Biochemist: The target is a DUF835 domain-containing protein from Thermococcus.

Target sequence: MMFPKLAKSWRAKKNVDEKGTRIISPMELGDVILSVSKLFPVLFVGRIPPKALFSYLRVPAGKVKPLWLTTVETQSPYAINPRHLYKLGAIIEREVKANGSQVIVDGIEYLIIENGLEPTLKFLGQVKDVTALHGSSLYVVASDALSEKEVVPIRRVLGLP

Starting minibinder: SSLSYEEIREIAKKLIENGNGDGEDVFEKAREIFPNSEGFFPKFVAFFHLFFTFQILLKRKSR

Structure prediction before any mutation:
């Protein structure tokens, strides 16, 4: 914007570096992980097994840290029971505070199934407050499995129209 | 050309309808569909999301 040669780089950096909260589609998720992880540490909360995630993701070690939502008993250091929202929230806060991690949450539908809507909304509000306080971004993946009765309050707790 | 979102959605739906896989089993089948390169990472991730979404939708329908 100040120089023509830098305009494209500024635009790409602005799109990734702009802090805030966004709801993204499943088709955007991979691009968000790839682009954000090139510039910032990423904390990826989701249902995709870490082995599957890392088989296709080529980033430096530690750049993307998964928190794998699963009830399967496993020795994976990434595994978190989706019913343990307080533990999940505490880990997210610690990582954001310590590393400035950008947070991506995939699997809201699963959290609602396991915990109910109200506890999931409280969790999302807390994550939003944590990321806002520390200047990190929050990306929430929403899909066709969410009803209008679920999407509207999710947008509200995230401070979105 | 490459797989569209609608094609990926249909593949995920058929895997749910035809089989009972966990994430590891679905990973093996996905490796047959998506070349192992970072360029396919967005579609690979979308596929897993859609697979788990269809599991939820089936669970939300009364059995």
């Amino acid at each position: 914007m100040m120089f023509p040669k830098l305009a494209k780089s500024w635009r790409a950096k602005k799109n990734v570096d702009e802090k805030g909260t966004r709801i993204i589609s499943p088709m955007e998720l991979g691009d968000v992980i790839l682009s954000v992880s090139k510039l910032f540490p990423v904390l990826f909360v989701g249902r995709i097994p870490p082995k599957a995630l890392f088989s296709y993701l080529r980033v430096p070690a530690g750049k993307v840290k998964p928190l794998w939502l699963t009830t399967v008993e496993t020795q994976s250091p990434y595994a978190i029971n989706p019913r343990h929202l307080y533990k999940l929230g505490a880990i997210i806060e610690r990582e954001v505070k310590a590393n400035g991690s950008q947070v991506i949450v995939d699997g809201i539908e699963y959290l609602i199934i396991e915990n109910g809507l109200e506890p999931t909304l409280k969790f999302l509000g807390q994550v939003k407050d944590v990321t806002a306080l520390h200047g990190s971004s929050l990306y929430v993946v929403a899909s066709d499995a969410l009803s209008e009765k679920e999407v509207v309050p999710i947008r509200r707790v995230l401070g979105l129209p | 050309s490459s797989l569209s979102y609608e094609e990926i959605r249909e593949i995920a739906k058929k895997l749910i309808e035809n089989g009972n896989g966990d994430g590891e089993d679905v990973f093996e089948k996905a490796r047959e569909i998506f070349p192992n390169s970072e360029g396919f990472f967005p579609k690979f991730v979308a596929f897993f999301h859609l697979f788990f979404t269809f599991q939820i939708l089936l669970k939300r329908k009364s059995r």

All the structures and binding outcomes we discuss are computed predictions, not measurements.

In the first round, does F48Y/R60K sacrifice binding strength?

Structural biologist: Yes, predicted strength drops. Both swaps sit in the binder's third helix. Y48 keeps the phenylalanine's contacts with target I48, P49 and A52. K60 trades arginine's hydrogen bond to the target's A145 backbone and salt bridge to E150 for contact with I113 and a bridge to E114. Either swap could be responsible.

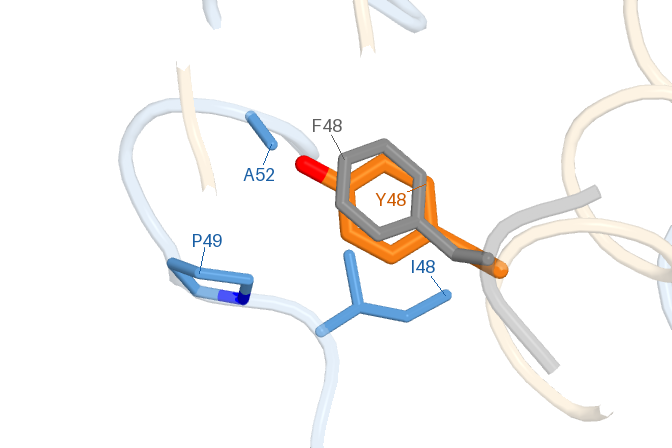
F48Y, with the old side chain gray, the new one orange, and target I48, P49 and A52 blue. Dashes in these pictures mark polar contacts in a single prediction; the description keeps to bonds found in a majority of the models.

Biochemist: True or false: P42K/T53V/R60K strengthens binding.

Structural biologist: False; modelled binding weakens. In the third helix, K42 gains a salt bridge to target D31 but leaves L34, while V53 moves from target A145 to E109. K60 again loses both of arginine's polar links, which may contribute.

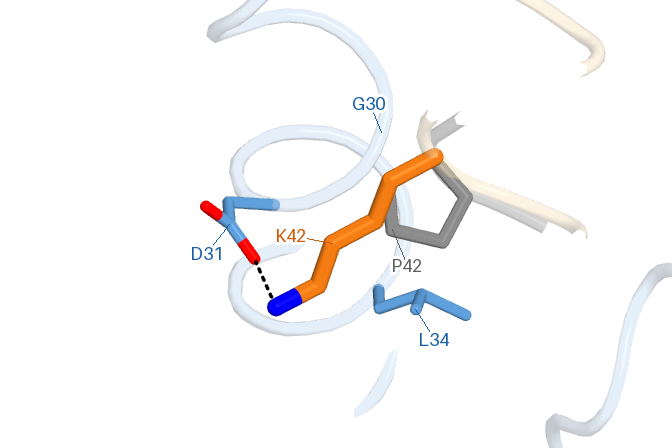
P42K beside target G30, D31 and L34.

Biochemist: Does R9V/E24L/F41L improve binding, or is it a liability?

Structural biologist: It's a large predicted liability, and no reliable bound arrangement emerges. Binder R9 normally pairs with target D144, loop residue E24 only grazes target P49, and F41 nestles among target G30, I33, L34, L53, Y56 and L57. Leucine may underfill that broad hydrophobic patch, though its effect isn't isolated.

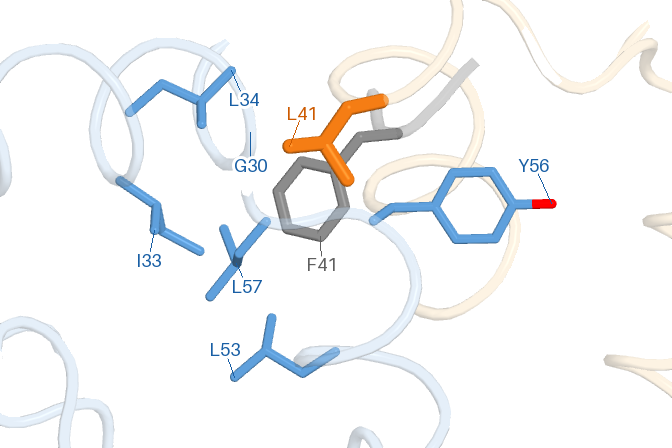
F41L among target I33, L34, L53, Y56 and L57.

Biochemist: Does P42K/S62N cost binding strength?

Structural biologist: Yes, heavily, in the prediction. K42 again bridges to target D31, and position 62 has no lasting contact before or after. Binder F34 loses its hold on target Y56, but the contacts don't readily explain so large a drop.

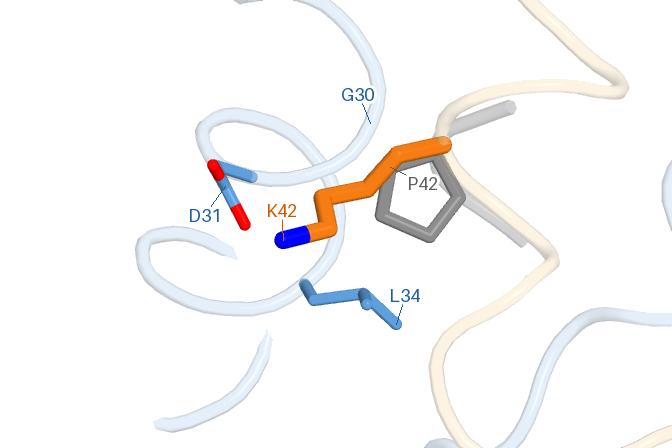
P42K with target G30, D31 and L34.

Biochemist: True or false: N36Q/F48D tightens binding.

Structural biologist: False; computed binding is far weaker, and the binder can't be placed with confidence. Its original loop residue N36 touches target Y56 and hydrogen-bonds to R58, while F48 covers target I48, P49 and A52. Burying aspartate's charge against those nonpolar residues is plausibly costly.

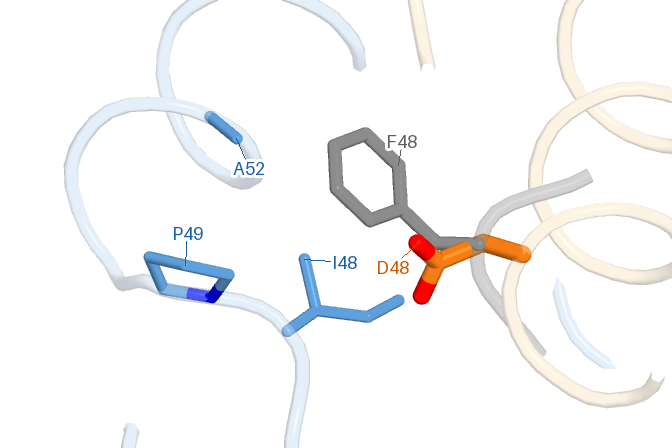
F48D beside target I48, P49 and A52.

Biochemist: Is F44L/Q55V an improvement or a liability?

Structural biologist: A predicted liability, so the starting design remains the running best. In the third helix, L44 meets target L57 instead of A52 and Y56, and V55 loses a glancing contact with target R47. The binder shifts, and its F34 lets go of target Y56.

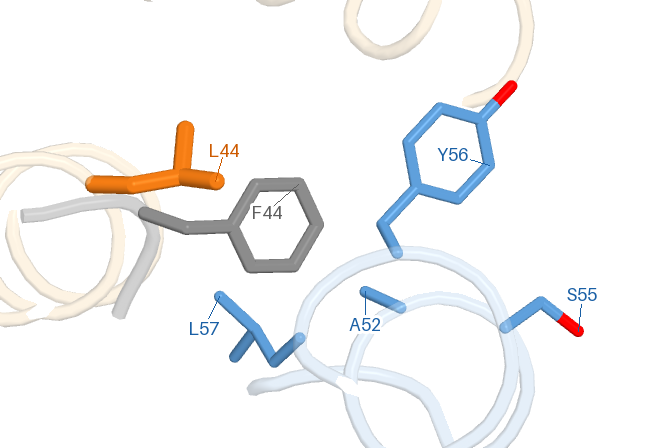
F44L near target A52, Y56 and L57.

Biochemist: Does F27I/P42K/A46L sacrifice binding strength?

Structural biologist: No, predicted strength improves, and this becomes the running best. In the second helix, I27 keeps target A52 and exchanges K51 and S55 for P49. K42 bridges to target D31, and L46 reaches target P26 as well as M27, perhaps covering more nonpolar surface than alanine can. P42K also appears in two losing rounds, so its salt bridge alone guarantees nothing.

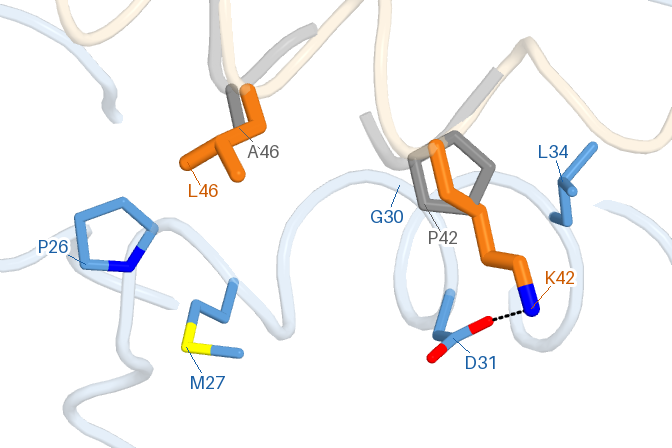
P42K/A46L with target P26, M27, G30, D31 and L34.

Biochemist: True or false: adding F44H/I56L strengthens binding.

Structural biologist: False; expected binding is weaker. H44 stays against target Y56 but replaces packing against A52 with a hydrogen bond to its backbone. Farther along that helix, L56 keeps target E109 and I113 while trading A145 for Y110. Binder H49 also loses a hydrogen bond to the target's A142 backbone, possibly offsetting the new one.

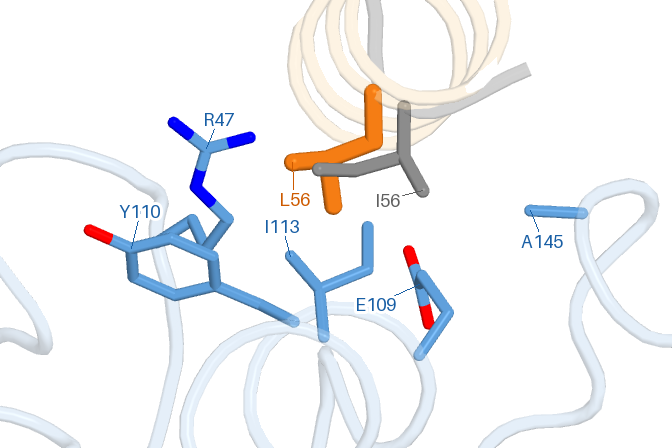
I56L near target E109, Y110, I113 and A145.

Biochemist: Does N36D/E38R/F52P help binding, or hurt it?

Structural biologist: It hurts predicted binding badly, leaving no trustworthy pose. Beforehand, binder N36 and E38 both contact target R58, and F52 lies against target R47 and P49. Arginine at 38 could repel target R58, and proline, lacking a backbone amide hydrogen, could disrupt the third helix.

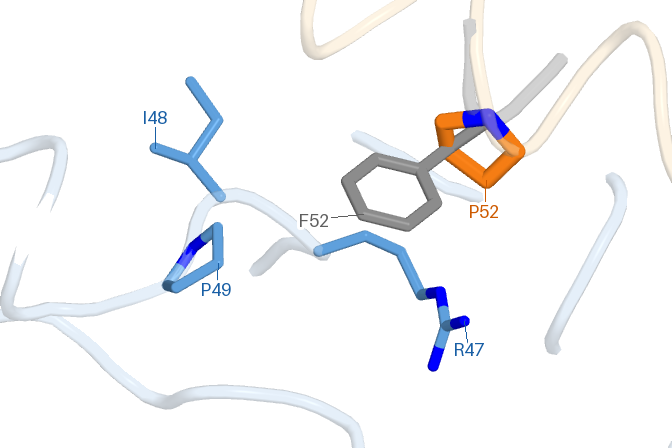
F52P beside target R47, I48 and P49.

Biochemist: Does P35K/F44V give up binding strength?

Structural biologist: Yes, modelled strength falls. Loop position 35 loses its faint contact with target Y56, and the smaller V44 keeps target Y56 but not A52. The binder's R9 also loses hydrogen bonds to the backbone of target F3 and P4.

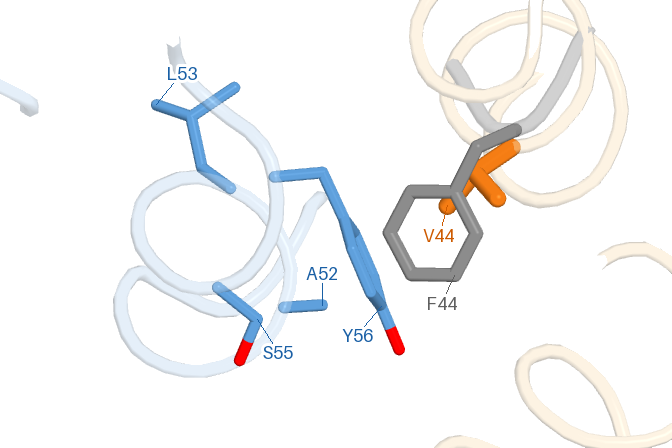
F44V near target A52 and Y56.

Biochemist: True or false: F44V/T53V strengthens binding.

Structural biologist: True, predicted binding improves, and both swaps join the running best. V44 now rests against target Y56 and L57, while V53 only brushes the target where threonine lay against D144 and A145. Binder I27 and A30 gain contacts with target Y56. Each swap has lost in other company, so the gain may reflect how the helices settle together.

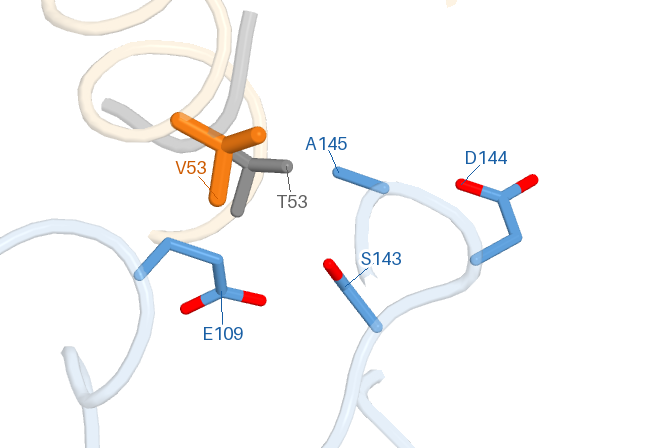
T53V near target E109, S143, D144 and A145.

Biochemist: Does R9N/L46Q/R60F improve binding, or is it a liability?

Structural biologist: It's a severe computed liability, with no dependable placement. The swaps remove the charge pairing with target D144, put a polar group where leucine covers target P26 and M27, and replace the arginine beside target I113. Any of these could matter.

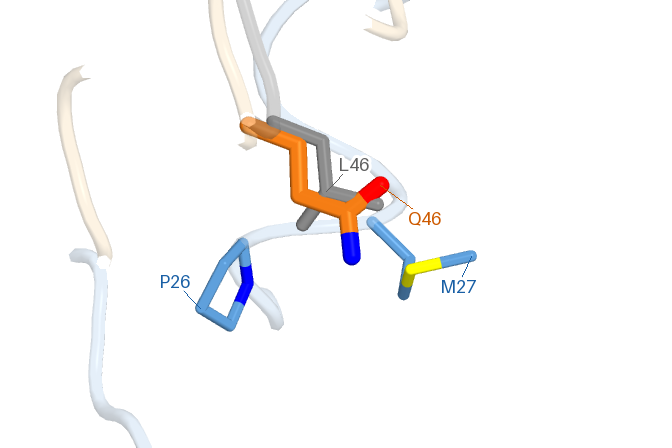
L46Q beside target P26 and M27.

Biochemist: Does S37P/L57K sacrifice binding strength?

Structural biologist: No, predicted strength rises, and both swaps carry forward. P37 touches target Y56, where serine had no stable contact, and sits at the start of the third helix, where proline is usually tolerated. K57 keeps leucine's contact with target A145 and adds a salt bridge to D144 and a hydrogen bond to its backbone. Lysine seems suited to that acidic loop, though either swap may supply the gain.

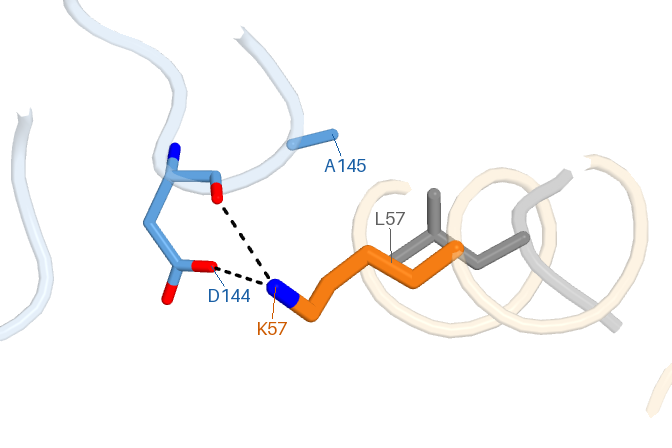
L57K beside target D144 and A145.

Biochemist: True or false: R31A/F48Y improves binding.

Structural biologist: False; modelled binding weakens. In the second helix, A31 preserves the packing and backbone hydrogen bond with target Y56, and Y48 retains target I48, A52, Y56 and L57. Binder K57 loses its hydrogen bond to target D144. Tyrosine's hydroxyl may suit this nonpolar patch poorly, but the contacts don't settle it.

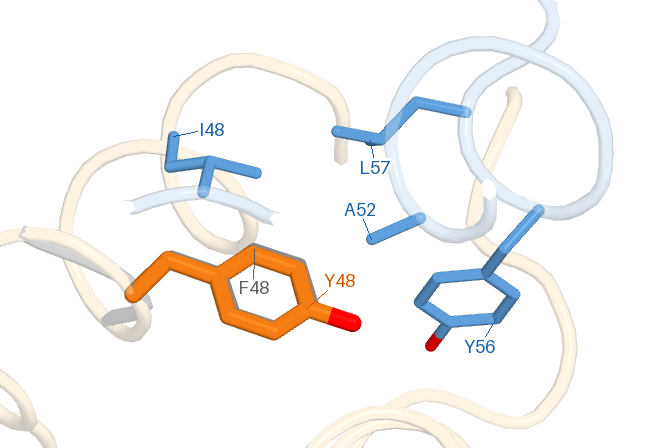
F48Y among target I48, A52, Y56 and L57.

Biochemist: Is E38D/V45I a gain or a liability?

Structural biologist: Neither; it's predicted to be about neutral, so the running best stands. Position 38 now makes no lasting contact with either acid. I45 keeps valine's contacts with target L29, G30 and L57 and adds I33, suggesting room for an extra carbon without evident reward.

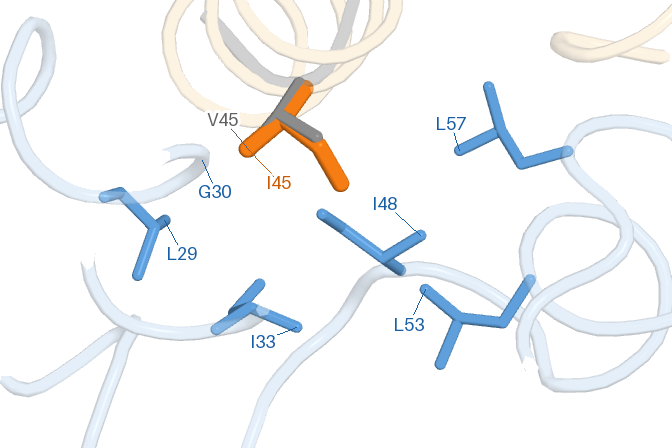
V45I among target L29, G30, I33 and L57.

Biochemist: Does F34Y/F48A cost binding strength?

Structural biologist: Yes, the predicted loss is large. Y34 drops the loop's backbone hydrogen bond to target Y56, and A48 retains only target I48, losing A52, Y56 and L57. The binder shifts, perhaps because alanine leaves a hollow where the ring was.

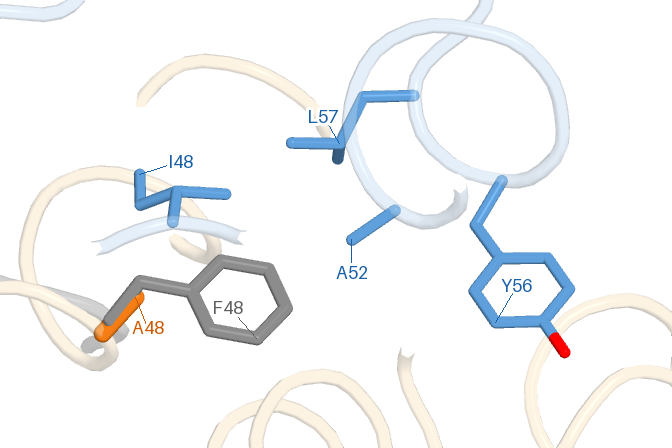
F48A with target I48, A52, Y56 and L57.

Biochemist: True or false: F48S/V53H strengthens binding.

Structural biologist: False; computed binding is much weaker. S48 likewise reaches only target I48. H53 hydrogen-bonds to target D144, which valine merely skims, but binder K57 loses both its links to that aspartate. The new bond probably can't repay those losses.

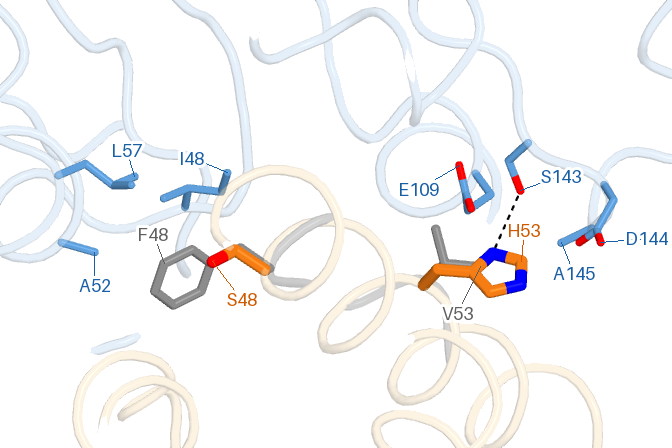
F48S/V53H with target I48, A52, L57, D144 and A145.

Biochemist: Does F52W/K59F improve binding, or is it a liability?

Structural biologist: It's a predicted liability. W52 gains a hydrogen bond to the target's R47 backbone but leaves P49. F59 still touches target I113 but cannot keep lysine's salt bridge to E114. Binder I27 also loses target K51, A52 and Y56, so the bulkier rings may disturb the wider fit.

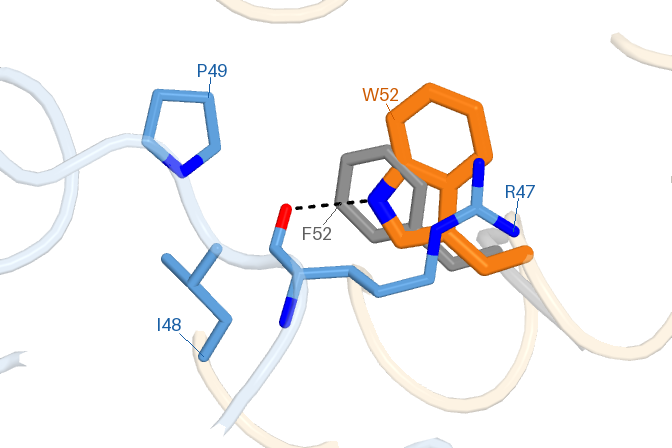
F52W beside target R47, I48 and P49.

Biochemist: Which design comes out best overall?

Structural biologist: The one carrying F27I/S37P/P42K/F44V/A46L/T53V/L57K, which is predicted to bind far better than the start, with a confidently modelled interface.

Its sequence: SSLSYEEIREIAKKLIENGNGDGEDVIEKAREIFPNPEGFFKKVVLFFHLFFVFQIKLKRKSR

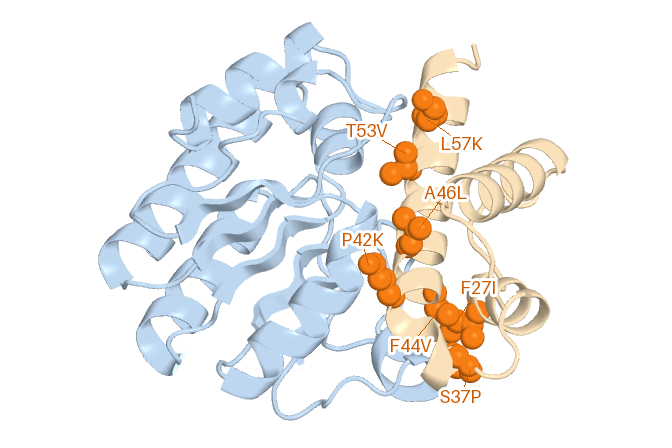
The final complex, with the target pale blue, the binder pale orange, and side chains changed from the start as orange spheres.

Biochemist: What does this target want from a binder?

Structural biologist: The predictions favor a hydrophobic face along the third helix. Binder F41 covers target G30, L34, L57 and V59, while F48 covers target I48, A52, Y56 and L57, and F52 meets target R47 and P49. Aliphatic residues fill in between: valine at 44 alongside V53, valine or isoleucine at 45, and leucine at 46. Binder I27, A30, R31, F34 and P37 hold target Y56 through packing and backbone hydrogen bonds.

Around that core, they favor complementary polar groups: binder K42 for target D31, H49 for D106, R9 and K57 for D144, K59 for E114, and R60 for E150.

They disfavor replacing F48, especially with something small or charged, as well as mid-helix proline and the loss of those basic residues. Every round combines swaps, so these preferences are inferences, and a swap that loses with one partner can be part of a gain with another.